Binder design against the replication inhibitor SirA: edits and their predicted effects

A tyrosine in a loop is the landmark of this site. It is broad, aromatic and able to offer a hydroxyl, and the helices beside it supply greasy residues, several positive charges and a few polar side chains. The target is the sporulation inhibitor of replication protein SirA, from Coprobacillaceae, and the binder is an 81-residue minibinder whose helices 1 and 2 lie against it. All the structures and binding outcomes here are computed; none has been measured.

Target sequence: MKYVIYRYRDELSNLIHKYPCVIDVFRSIKPDNVYHERQLQQIFADNENINNLIYQNLSLRKGYKRSGNKHYFINELTNEKICCIVNHYYITILSKDKYNIFFDILYQISQSYVIMSKQV

Starting binder sequence: MEEEEEEEEEELEEEIKYFISLTKKIGKAFKEIRKEFLKEISESENEEEIKKPGSEVSALIKFLLRLLAGNVEQIISKFLN

A model of the two together, with the target as the first chain:
């Protein structure tokens, strides 16, 4: 599964709860449309320090590795490999499901993260 | 050659259908935002109570208008090309 995750800018974080139909609009935008991607960047925050925050949370965990903007974790009980790629305006998580350490850490960093697309 | 043209025409139809569907969702969002905001205004006692919600709604409306304009431009471009 491939999850694409955005974080709302702080000034817009409360709007998500007031106007749920806006979320439907955002989720209907195709990620490969450059024009619409530019419009999405006006409401979503960049990931300037997110790589360091992920590293700070996971650097001592067994099974964690980092290569630049890519973070890897192997669950020793299941041997499941999880990959988290931090791009400038979005985050991609390659995992079996959303119940994993990278999602836990992202939500610990900010409650404004939203899964915008889910691809098999 | 005939198959290639048919595939391009079908692809264009799906793109236009997608942008029309997205435009309808934006219109629905406008209606819901307006409804909720007018309710907040009617329940407000003074101008200061609506200042922050008004600013947030204004930013959201600006975003939806820009998205709508781009959606229309994409449809026109696909139709003319």
């Amino acid at each position: 599964m491939k999850y694409v995750i955005y974080r709302y800018r702080d000034e817009l974080s409360n709007l998500i709860h007031k106007y749920p139909c806006v979320i439907d609009v955002f989720r209907s935008i195709k990620p490969d449309n450059v024009y619409h991607e530019r419009q999405l960047q006006q409401i979503f925050a960049d990931n300037e320090n997110i790589n360091n925050l992920i590293y700070q949370n996971l650097s001592l965990r067994k099974g964690y590795k980092r290569s630049g903007n890519k973070h890897y974790f192997i669950n020793e009980l299941t041997n499941e490999k999880i990959c988290c790629i931090v791009n400038h305006y979005y985050i991609t998580i390659l995992s079996k499901d959303k119940y994993n350490i990278f999602f836990d850490i992202l939500y610990q960093i900010s409650q404004s993260y939203v899964i915008m697309s889910k691809q098999v | 050659m005939e198959e290639e043209e048919e595939e391009e025409e079908e692809e264009l139809e799906e793109e236009i259908k997608y942008f029309i569907s997205l435009t309808k969702k934006i219109g629905k969002a406008f209606k819901e935002i307006r409804k909720e905001f007018l309710k907040e205004i009617s329940e407000s006692e003074n101008e200061e109570e609506i200042k922050k919600p008004g600013s947030e709604v204004s930013a959201l409306i600006k975003f939806l208008l820009r998205l709508l304009a781009g959606n229309v431009e994409q449809i026109i471009s696909k139709f003319l090309n």

The landmark is target Tyr19. In the starting model, binder Ile33 and Glu36 on helix 1 and Leu60 on helix 2 all pack against it. Elsewhere, binder Ile26 meets target Val25, binder Phe63 lies among target Phe26, Gln39, Leu40 and Ile43, and binder Glu40 pairs with target Lys18. Each design below alters the parent, meaning the best design so far, and an edit is carried forward only if the design is predicted to bind better.

The first design changes helix 1, where binder Ile26 packs against target Val25. Is binding better after I26W, or not?

Result: Not. It's predicted to be far worse. Ile26 is a compact, greasy partner for Val25, while Trp26 leaves the model without a pose to trust. Tryptophan is much larger, so it may simply not fit here. The parent stays as it was.

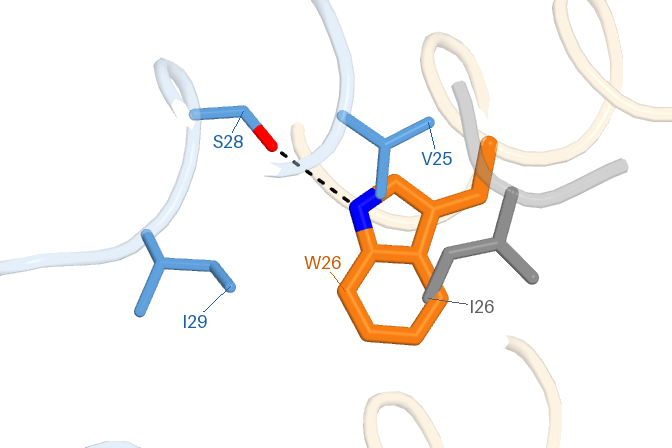
Close-up of I26W, with the old side chain in gray, the new one in orange and target residues Val25, Ser28 and Ile29 in blue. Here and below, any dashes link polar atoms that lie close in one sampled model; a bond that most other predictions lack is treated as absent in the text.

Binder Leu60, on helix 2, packs on target Leu15, Tyr19 and Val22. What is the net effect on binding when the parent is altered to give the L60R variant?

Result: A large net loss in predicted binding. Leu60 fills a greasy patch, and with Arg60 no reliable pose emerges. A likely reason is that a long, charged side chain is poorly suited to such nonpolar surroundings. The parent is kept.

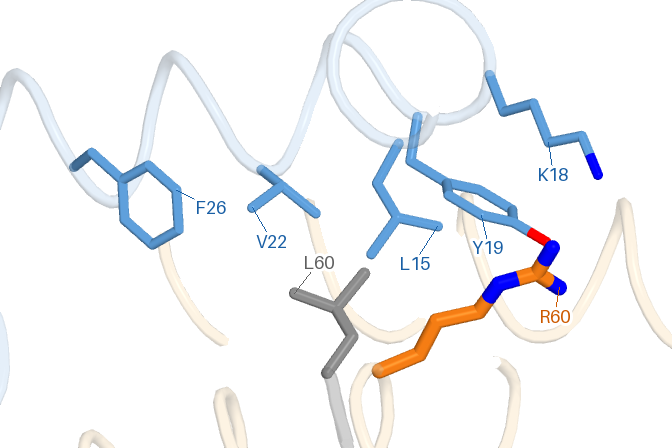
Close-up of L60R, laid onto the earlier design's pose, with target residues Leu15, Lys18, Tyr19, Val22 and Phe26.

Three edits on helix 2 come together next: L64A + R66S + A69F. In the parent, binder Leu64 only grazes target Val25, Arg66 hydrogen-bonds to target Gln42, and Ala69 has no steady contact. Could you give a verdict on the trio: a help, a hindrance, or neither?

Result: A hindrance, and a large one by prediction. The modelled pose is no longer dependable. Ala64 and Ser66 are shorter and Phe69 is bulkier, but the design cannot show which change matters most. None is carried forward.

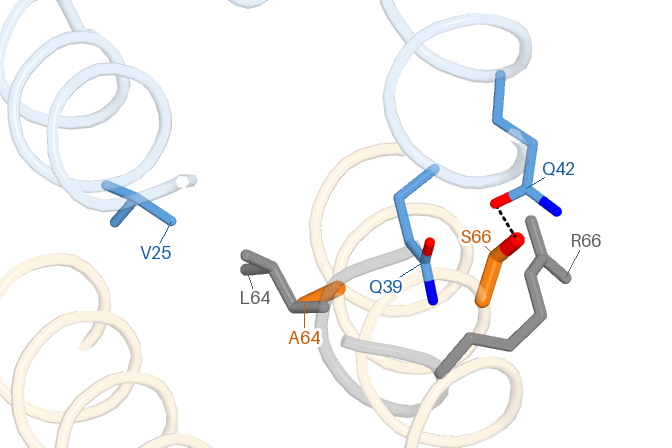
Close-up of L64A and R66S, with target residues Val25, Gln39 and Gln42.

Position 66 returns alone, with one positive side chain replacing another. Is binding better after R66K, or not?

Result: Better, yes, and by a large predicted margin. Arg66 hydrogen-bonds to target Gln42, whereas Lys66 only brushes it. Around it, binder Leu64 now packs on target Phe26 and binder Asn71 hydrogen-bonds to target Gln39, while Tyr18 loses its packing on target Lys30 and Leu67 its packing on target Ile29. These mixed changes don't fully explain so large a gain. R66K joins the parent.

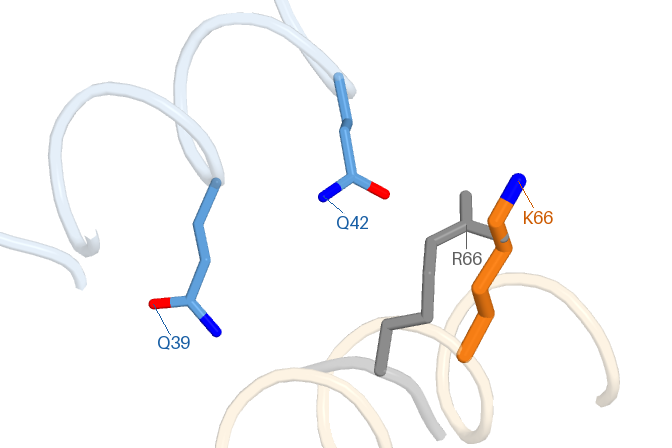
Close-up of R66K, with target residues Gln39 and Gln42.

On helix 1, binder Glu15 hydrogen-bonds to target His36. What is the net effect on binding when the parent is altered to give the E15N variant?

Result: A net loss in predicted binding. Asn15 has no steady contact with the target, and the contacts of Leu64 with Phe26 and of Asn71 with Gln39 disappear too. Asparagine is shorter than glutamate and uncharged, which may be why it fails to replace the bond to His36. Glu15 stays in the parent.

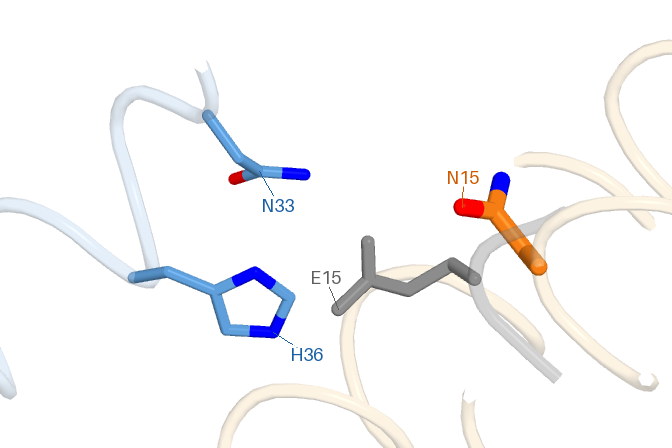
Close-up of E15N, with target residues Asn33 and His36.

The next design combines G27D on helix 1 with F63L and G70L on helix 2. In the parent, binder Gly27 has no steady contact, Phe63 packs on target Leu12, Phe26, Gln42 and Ile43, and the backbone of Gly70 hydrogen-bonds to target Tyr35. Is G27D + F63L + G70L a help, a hindrance, or neither?

Result: A help, by prediction. Asp27 still touches nothing steadily. Leu63 keeps Leu12, Phe26 and Gln42 but gives up Ile43, and Leu70 trades the bond to Tyr35 for packing on target Arg38 and Gln39. Binder Lys66 now packs on Gln42, and binder Glu73 forms a salt bridge with Arg38, though Leu64 loses Phe26. The added side chain at 70 may contribute, but the three edits are not separated. All three join the parent.

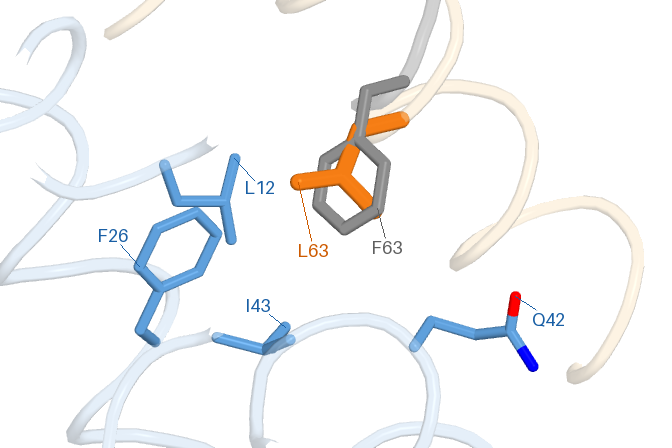
Close-up of F63L, with target residues Leu12, Phe26, Gln42 and Ile43.

Three positions shrink or lose polarity in E15V + I33V + L60A. In the parent, binder Glu15 bonds to target His36, Ile33 packs on target Tyr19, and Leu60 covers target Leu15, Tyr19 and Val22. Is binding better after these edits, or not?

Result: Not. It's predicted to be worse. Val15 makes no steady contact, Val33 still packs on Tyr19, and Ala60 keeps only Leu15. Binder Leu64 gains target Val25, but binder Glu56 loses Leu15. The smaller Ala60 probably covers less greasy surface, yet the loss belongs to the set as a whole. The parent is unchanged.

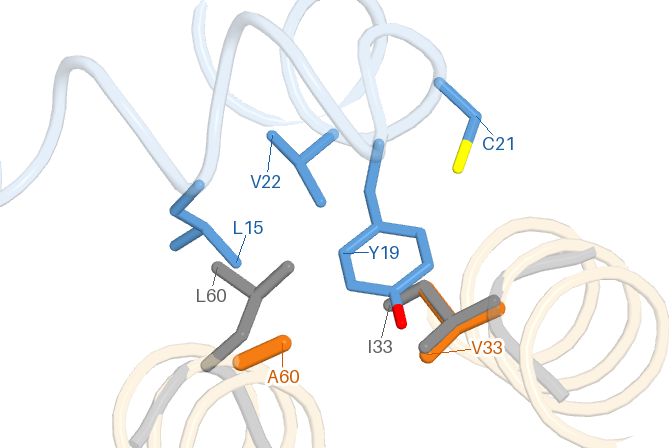
Close-up of I33V and L60A, with target residues Leu15, Tyr19, Cys21 and Val22.

Binder Tyr18, on helix 1, packs on target His36 and hydrogen-bonds to target Gln39. What is the net effect on binding when the parent is altered to give the Y18F variant?

Result: No net effect to speak of in the prediction. Phe18 lacks the hydroxyl and loses the bond to Gln39, but it still packs on His36 and adds target Ile29. Binder Leu64 and Leu67 also gain packing, on Val25 and Ile29. Extra nonpolar contact may offset the lost bond. Tyr18 remains.

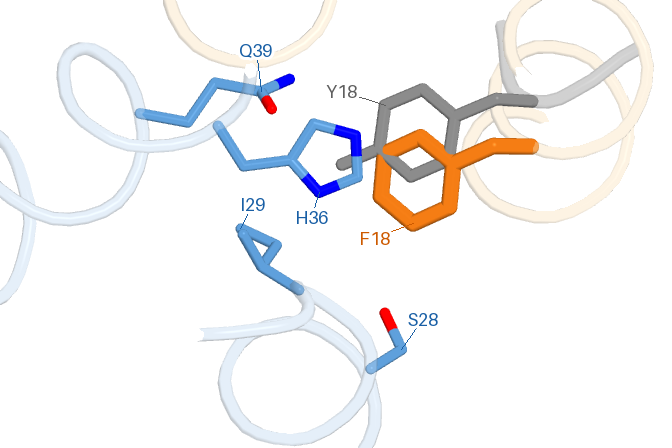
Close-up of Y18F, with target residues Ser28, Ile29, His36 and Gln39.

E40R reverses a charge on helix 1, where binder Glu40 forms a salt bridge with target Lys18. What is the verdict: a help, a hindrance, or neither?

Result: Neither, really; predicted binding is about the same. Arg40 packs on Lys18 despite the like charges, and binder Lys52 also comes near it. Binder Leu64 and Leu67 gain packing on target Val25 and Ile29, which may make up for the lost salt bridge. Glu40 is retained.

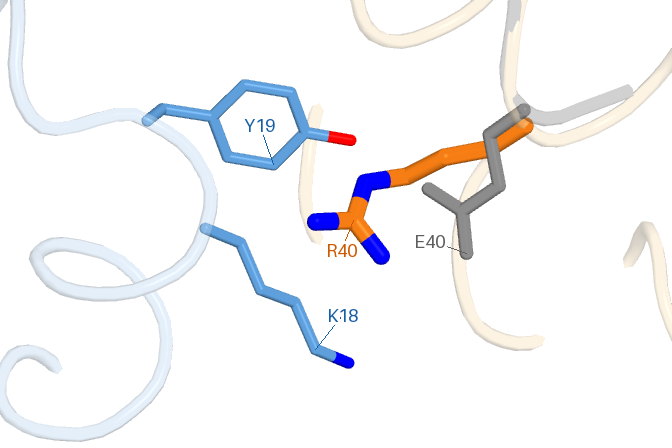
Close-up of E40R, with target residues Lys18 and Tyr19.

Binder Glu56, on helix 2, hydrogen-bonds to target Asn14, packs on target Leu15 and pairs with target Lys18. Is binding better after E56Q, or not?

Result: Not better; predicted to be about unchanged. Gln56 loses the salt bridge and the bond to Asn14, but it keeps Leu15 and hydrogen-bonds to Lys18. A neutral polar group seems able to stand in for the charge. The parent keeps Glu56.

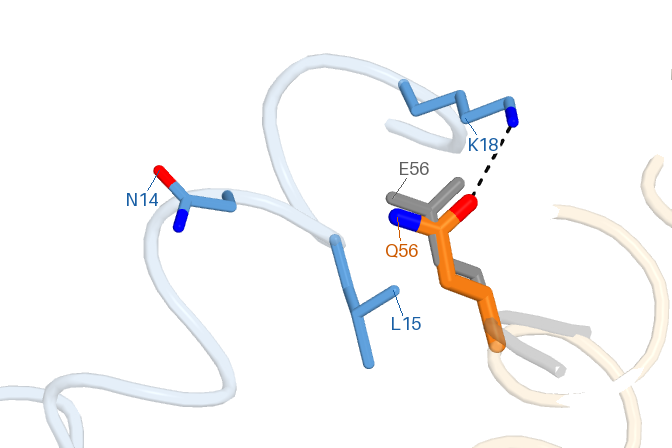
Close-up of E56Q, with target residues Asn14, Leu15 and Lys18.

E36Q + E40R + A59F alters two helix 1 positions and one on helix 2. In the parent, binder Glu36 packs on target Tyr19, Glu40 pairs with target Lys18, and Ala59 has no steady contact. What is the net effect on binding?

Result: No clear net effect in the prediction. Gln36 still packs on Tyr19. Arg40 packs on Lys18 and hydrogen-bonds to Tyr19, though like charges, including that of binder Lys52, now crowd Lys18. Phe59 reaches target Glu11, Leu12 and Leu15, while Leu60 loses Val22 and Leu64 gains Val25. The gains and losses may roughly cancel. None of the edits is kept.

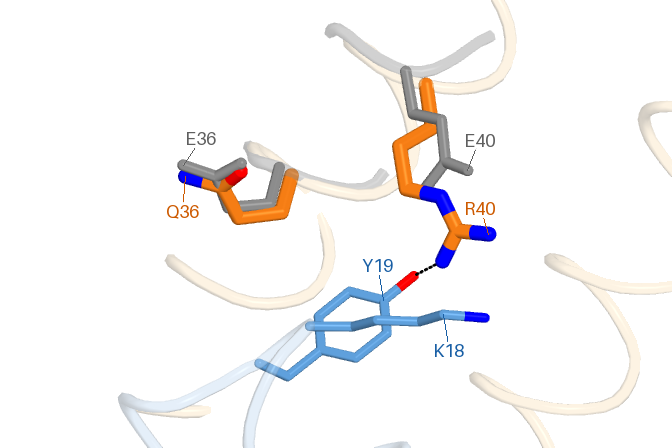
Close-up of E36Q and E40R, with target residues Lys18 and Tyr19.

The next trio is Y18Q + L22Y on helix 1 and L67F on helix 2. In the parent, binder Tyr18 contacts target His36 and Gln39, Leu22 just grazes the target, and Leu67 packs on target Phe26, Gln39, Gln42 and Ile43, with its backbone bonded to Gln39. Is this set a help, a hindrance, or neither?

Result: A hindrance, by prediction. Gln18 has no steady contact, and binder Glu15 loses its bond to His36. Tyr22 gains target Val25, Ile29 and Gln39, Phe67 keeps its packing and adds Ile29, and Lys66 bonds to Gln42. The losses near His36 may outweigh those gains, but no single edit can be blamed. The parent stands.

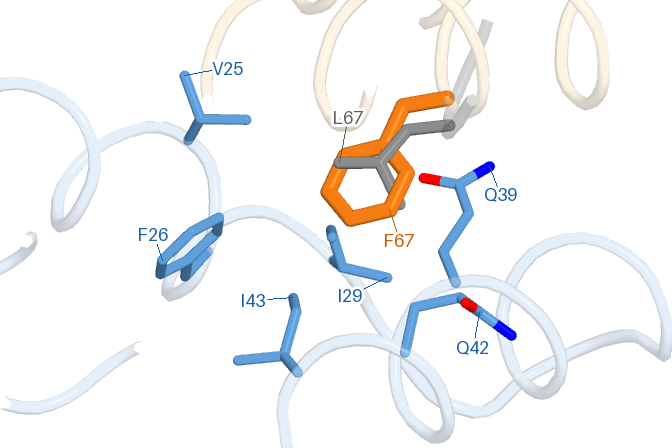
Close-up of L67F, with target residues Val25, Phe26, Ile29, Gln39, Gln42 and Ile43.

E4K swaps a negative for a positive charge early in helix 1, where binder Glu4 has no steady target contact. Is binding better after E4K, or not?

Result: Not better; predicted to be much the same. Lys4 makes no steady contact either, so the edit probably falls outside the working interface. Glu4 stays.

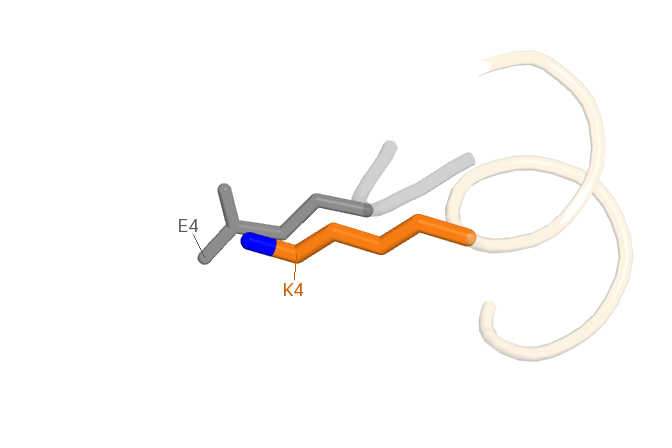
Close-up of E4K, where no target residue is close enough to be drawn.

E15R + L64P + L70Y changes one residue on helix 1 and two on helix 2. In the parent, binder Glu15 bonds to target His36, Leu64 lightly touches target Val22, Val25 and Phe26, and Leu70 packs on target Arg38 and Gln39. What is the net effect on binding?

Result: A large net loss in predicted binding. The model gives no trustworthy pose. Proline tends to disrupt helices, so Pro64 is a plausible contributor, but the edits are not tested apart. The parent is unchanged.

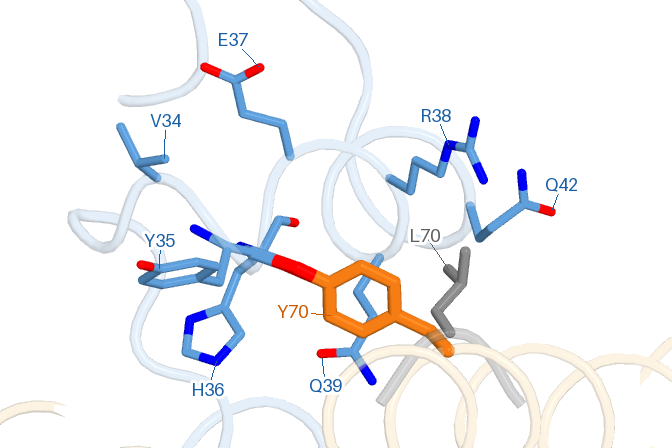
Close-up of L70Y, with target residues Val34, Tyr35, His36, Glu37, Arg38, Gln39 and Gln42.

Binder Asp27, on helix 1, arrived with the earlier trio and has no steady target contact. What is the verdict on D27S: a help, a hindrance, or neither?

Result: Neither, really; the prediction barely moves. Ser27 makes no steady contact either, so the charge at 27 appears unnecessary in this parent. Asp27 stays.

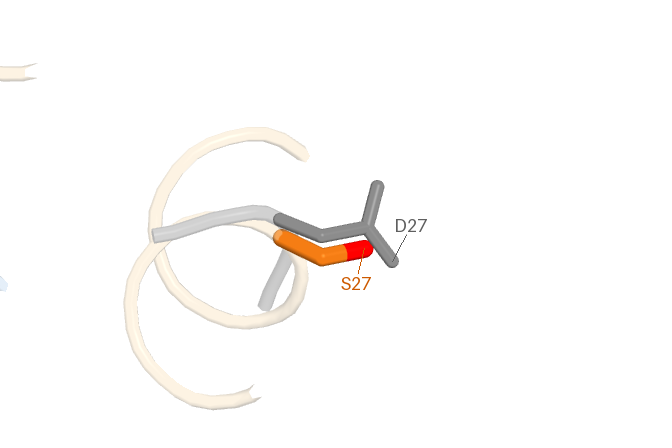
Close-up of D27S, where no target residue is close enough to be drawn.

Binder Glu73, on helix 2, forms a salt bridge with target Arg38. Is binding better after E73Q, or not?

Result: Not better; predicted to be about unchanged. Gln73 loses the salt bridge and only skims target Tyr35. That pairing probably adds little to the predicted binding. Glu73 remains.

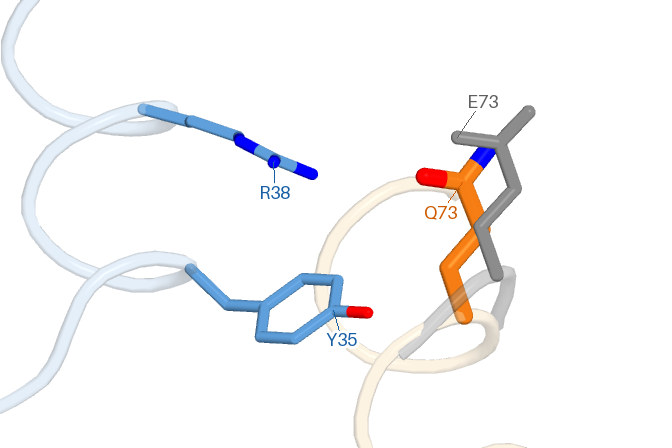
Close-up of E73Q, with target residues Tyr35 and Arg38.

Binder Glu36, on helix 1, packs on target Tyr19. What is the net effect on binding when the parent is altered to give the E36F variant?

Result: No net effect of note in the prediction. Phe36 keeps Tyr19 and adds packing on target Lys18, while binder Glu15 now packs on His36. The contacts don't show why this extra packing brings no gain. Glu36 is kept.

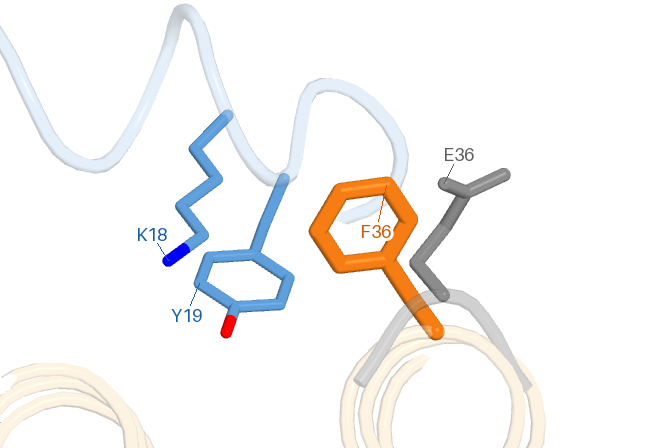
Close-up of E36F, with target residues Lys18 and Tyr19.

Helix 2 position 60 comes up again, with binder Leu60 still packing on target Leu15, Tyr19 and Val22. Is L60K a help, a hindrance, or neither?

Result: A hindrance, with a large predicted loss. Lys60 yields no convincing pose. As with arginine, a positive charge probably sits badly against this greasy patch. Leu60 stays.

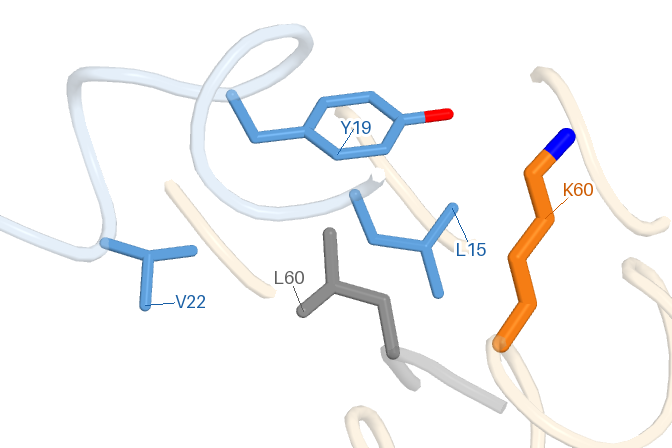
Close-up of L60K, with target residues Leu15, Tyr19 and Val22.

The same leucine can also be given a negative charge. Is binding better after L60E, or not?

Result: Not. It's predicted to be far worse. Glu60 also leaves the pose unresolved, so the trouble is probably charge of either sign where a nonpolar side chain is wanted. The parent keeps Leu60.

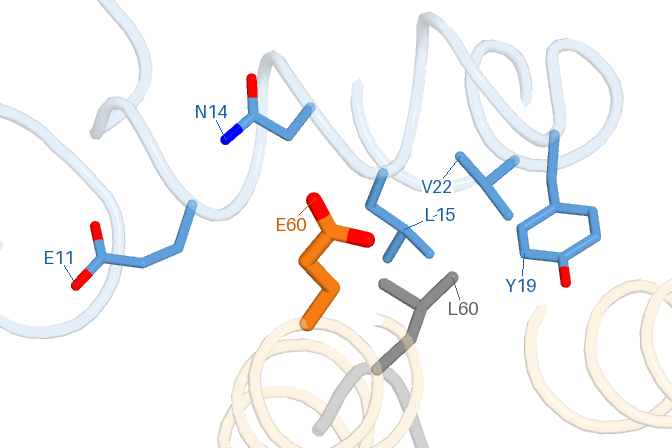
Close-up of L60E, with target residues Glu11, Asn14, Leu15, Tyr19 and Val22.

The overall best is therefore the design carrying R66K + G27D + F63L + G70L, predicted to bind far better than the starting binder.

Final binder sequence: MEEEEEEEEEELEEEIKYFISLTKKIDKAFKEIRKEFLKEISESENEEEIKKPGSEVSALIKLLLKLLALNVEQIISKFLN

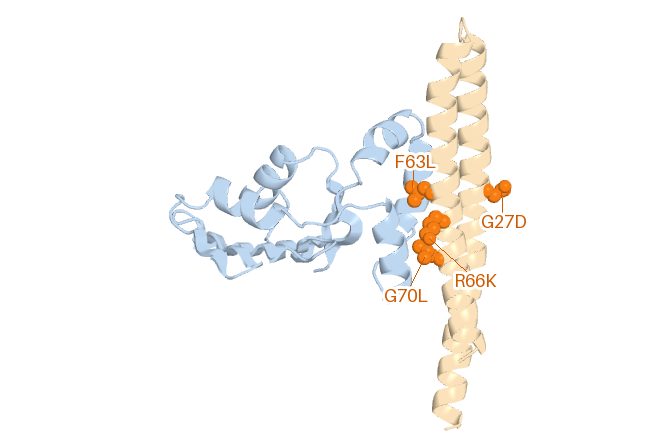
The whole final complex, with the target in pale blue, the binder in pale orange and the side chains that differ from the start as orange spheres.

What this target wants, as far as the predictions go, is a greasy center with well-chosen polar contacts around it. They most clearly favor leucine at binder position 60, against target Leu15, Tyr19 and Val22: arginine, lysine and glutamate there all bring large losses, and alanine appears in a losing set. Position 26 favors a compact nonpolar side chain against Val25, and tryptophan is one to avoid.

Glutamate at 15, bonded to His36, is worth keeping, since asparagine alone weakens predicted binding. At 66, lysine is strongly favored over arginine, for reasons the contacts leave open. Leucines at 63 and 70 are favored only as part of a set that also held Asp27, and serine serves equally well at 27. At 18, tyrosine and phenylalanine are predicted to be equivalent, so an aromatic ring seems sufficient; glutamine there is doubtful, having been tried only in a losing set.

The charged rim is more forgiving. Single changes at 36, 40, 56 and 73 leave the prediction about level, so salt bridges to Lys18 and Arg38 look optional. Proline at 64 is best avoided as a precaution, though it was never tested alone.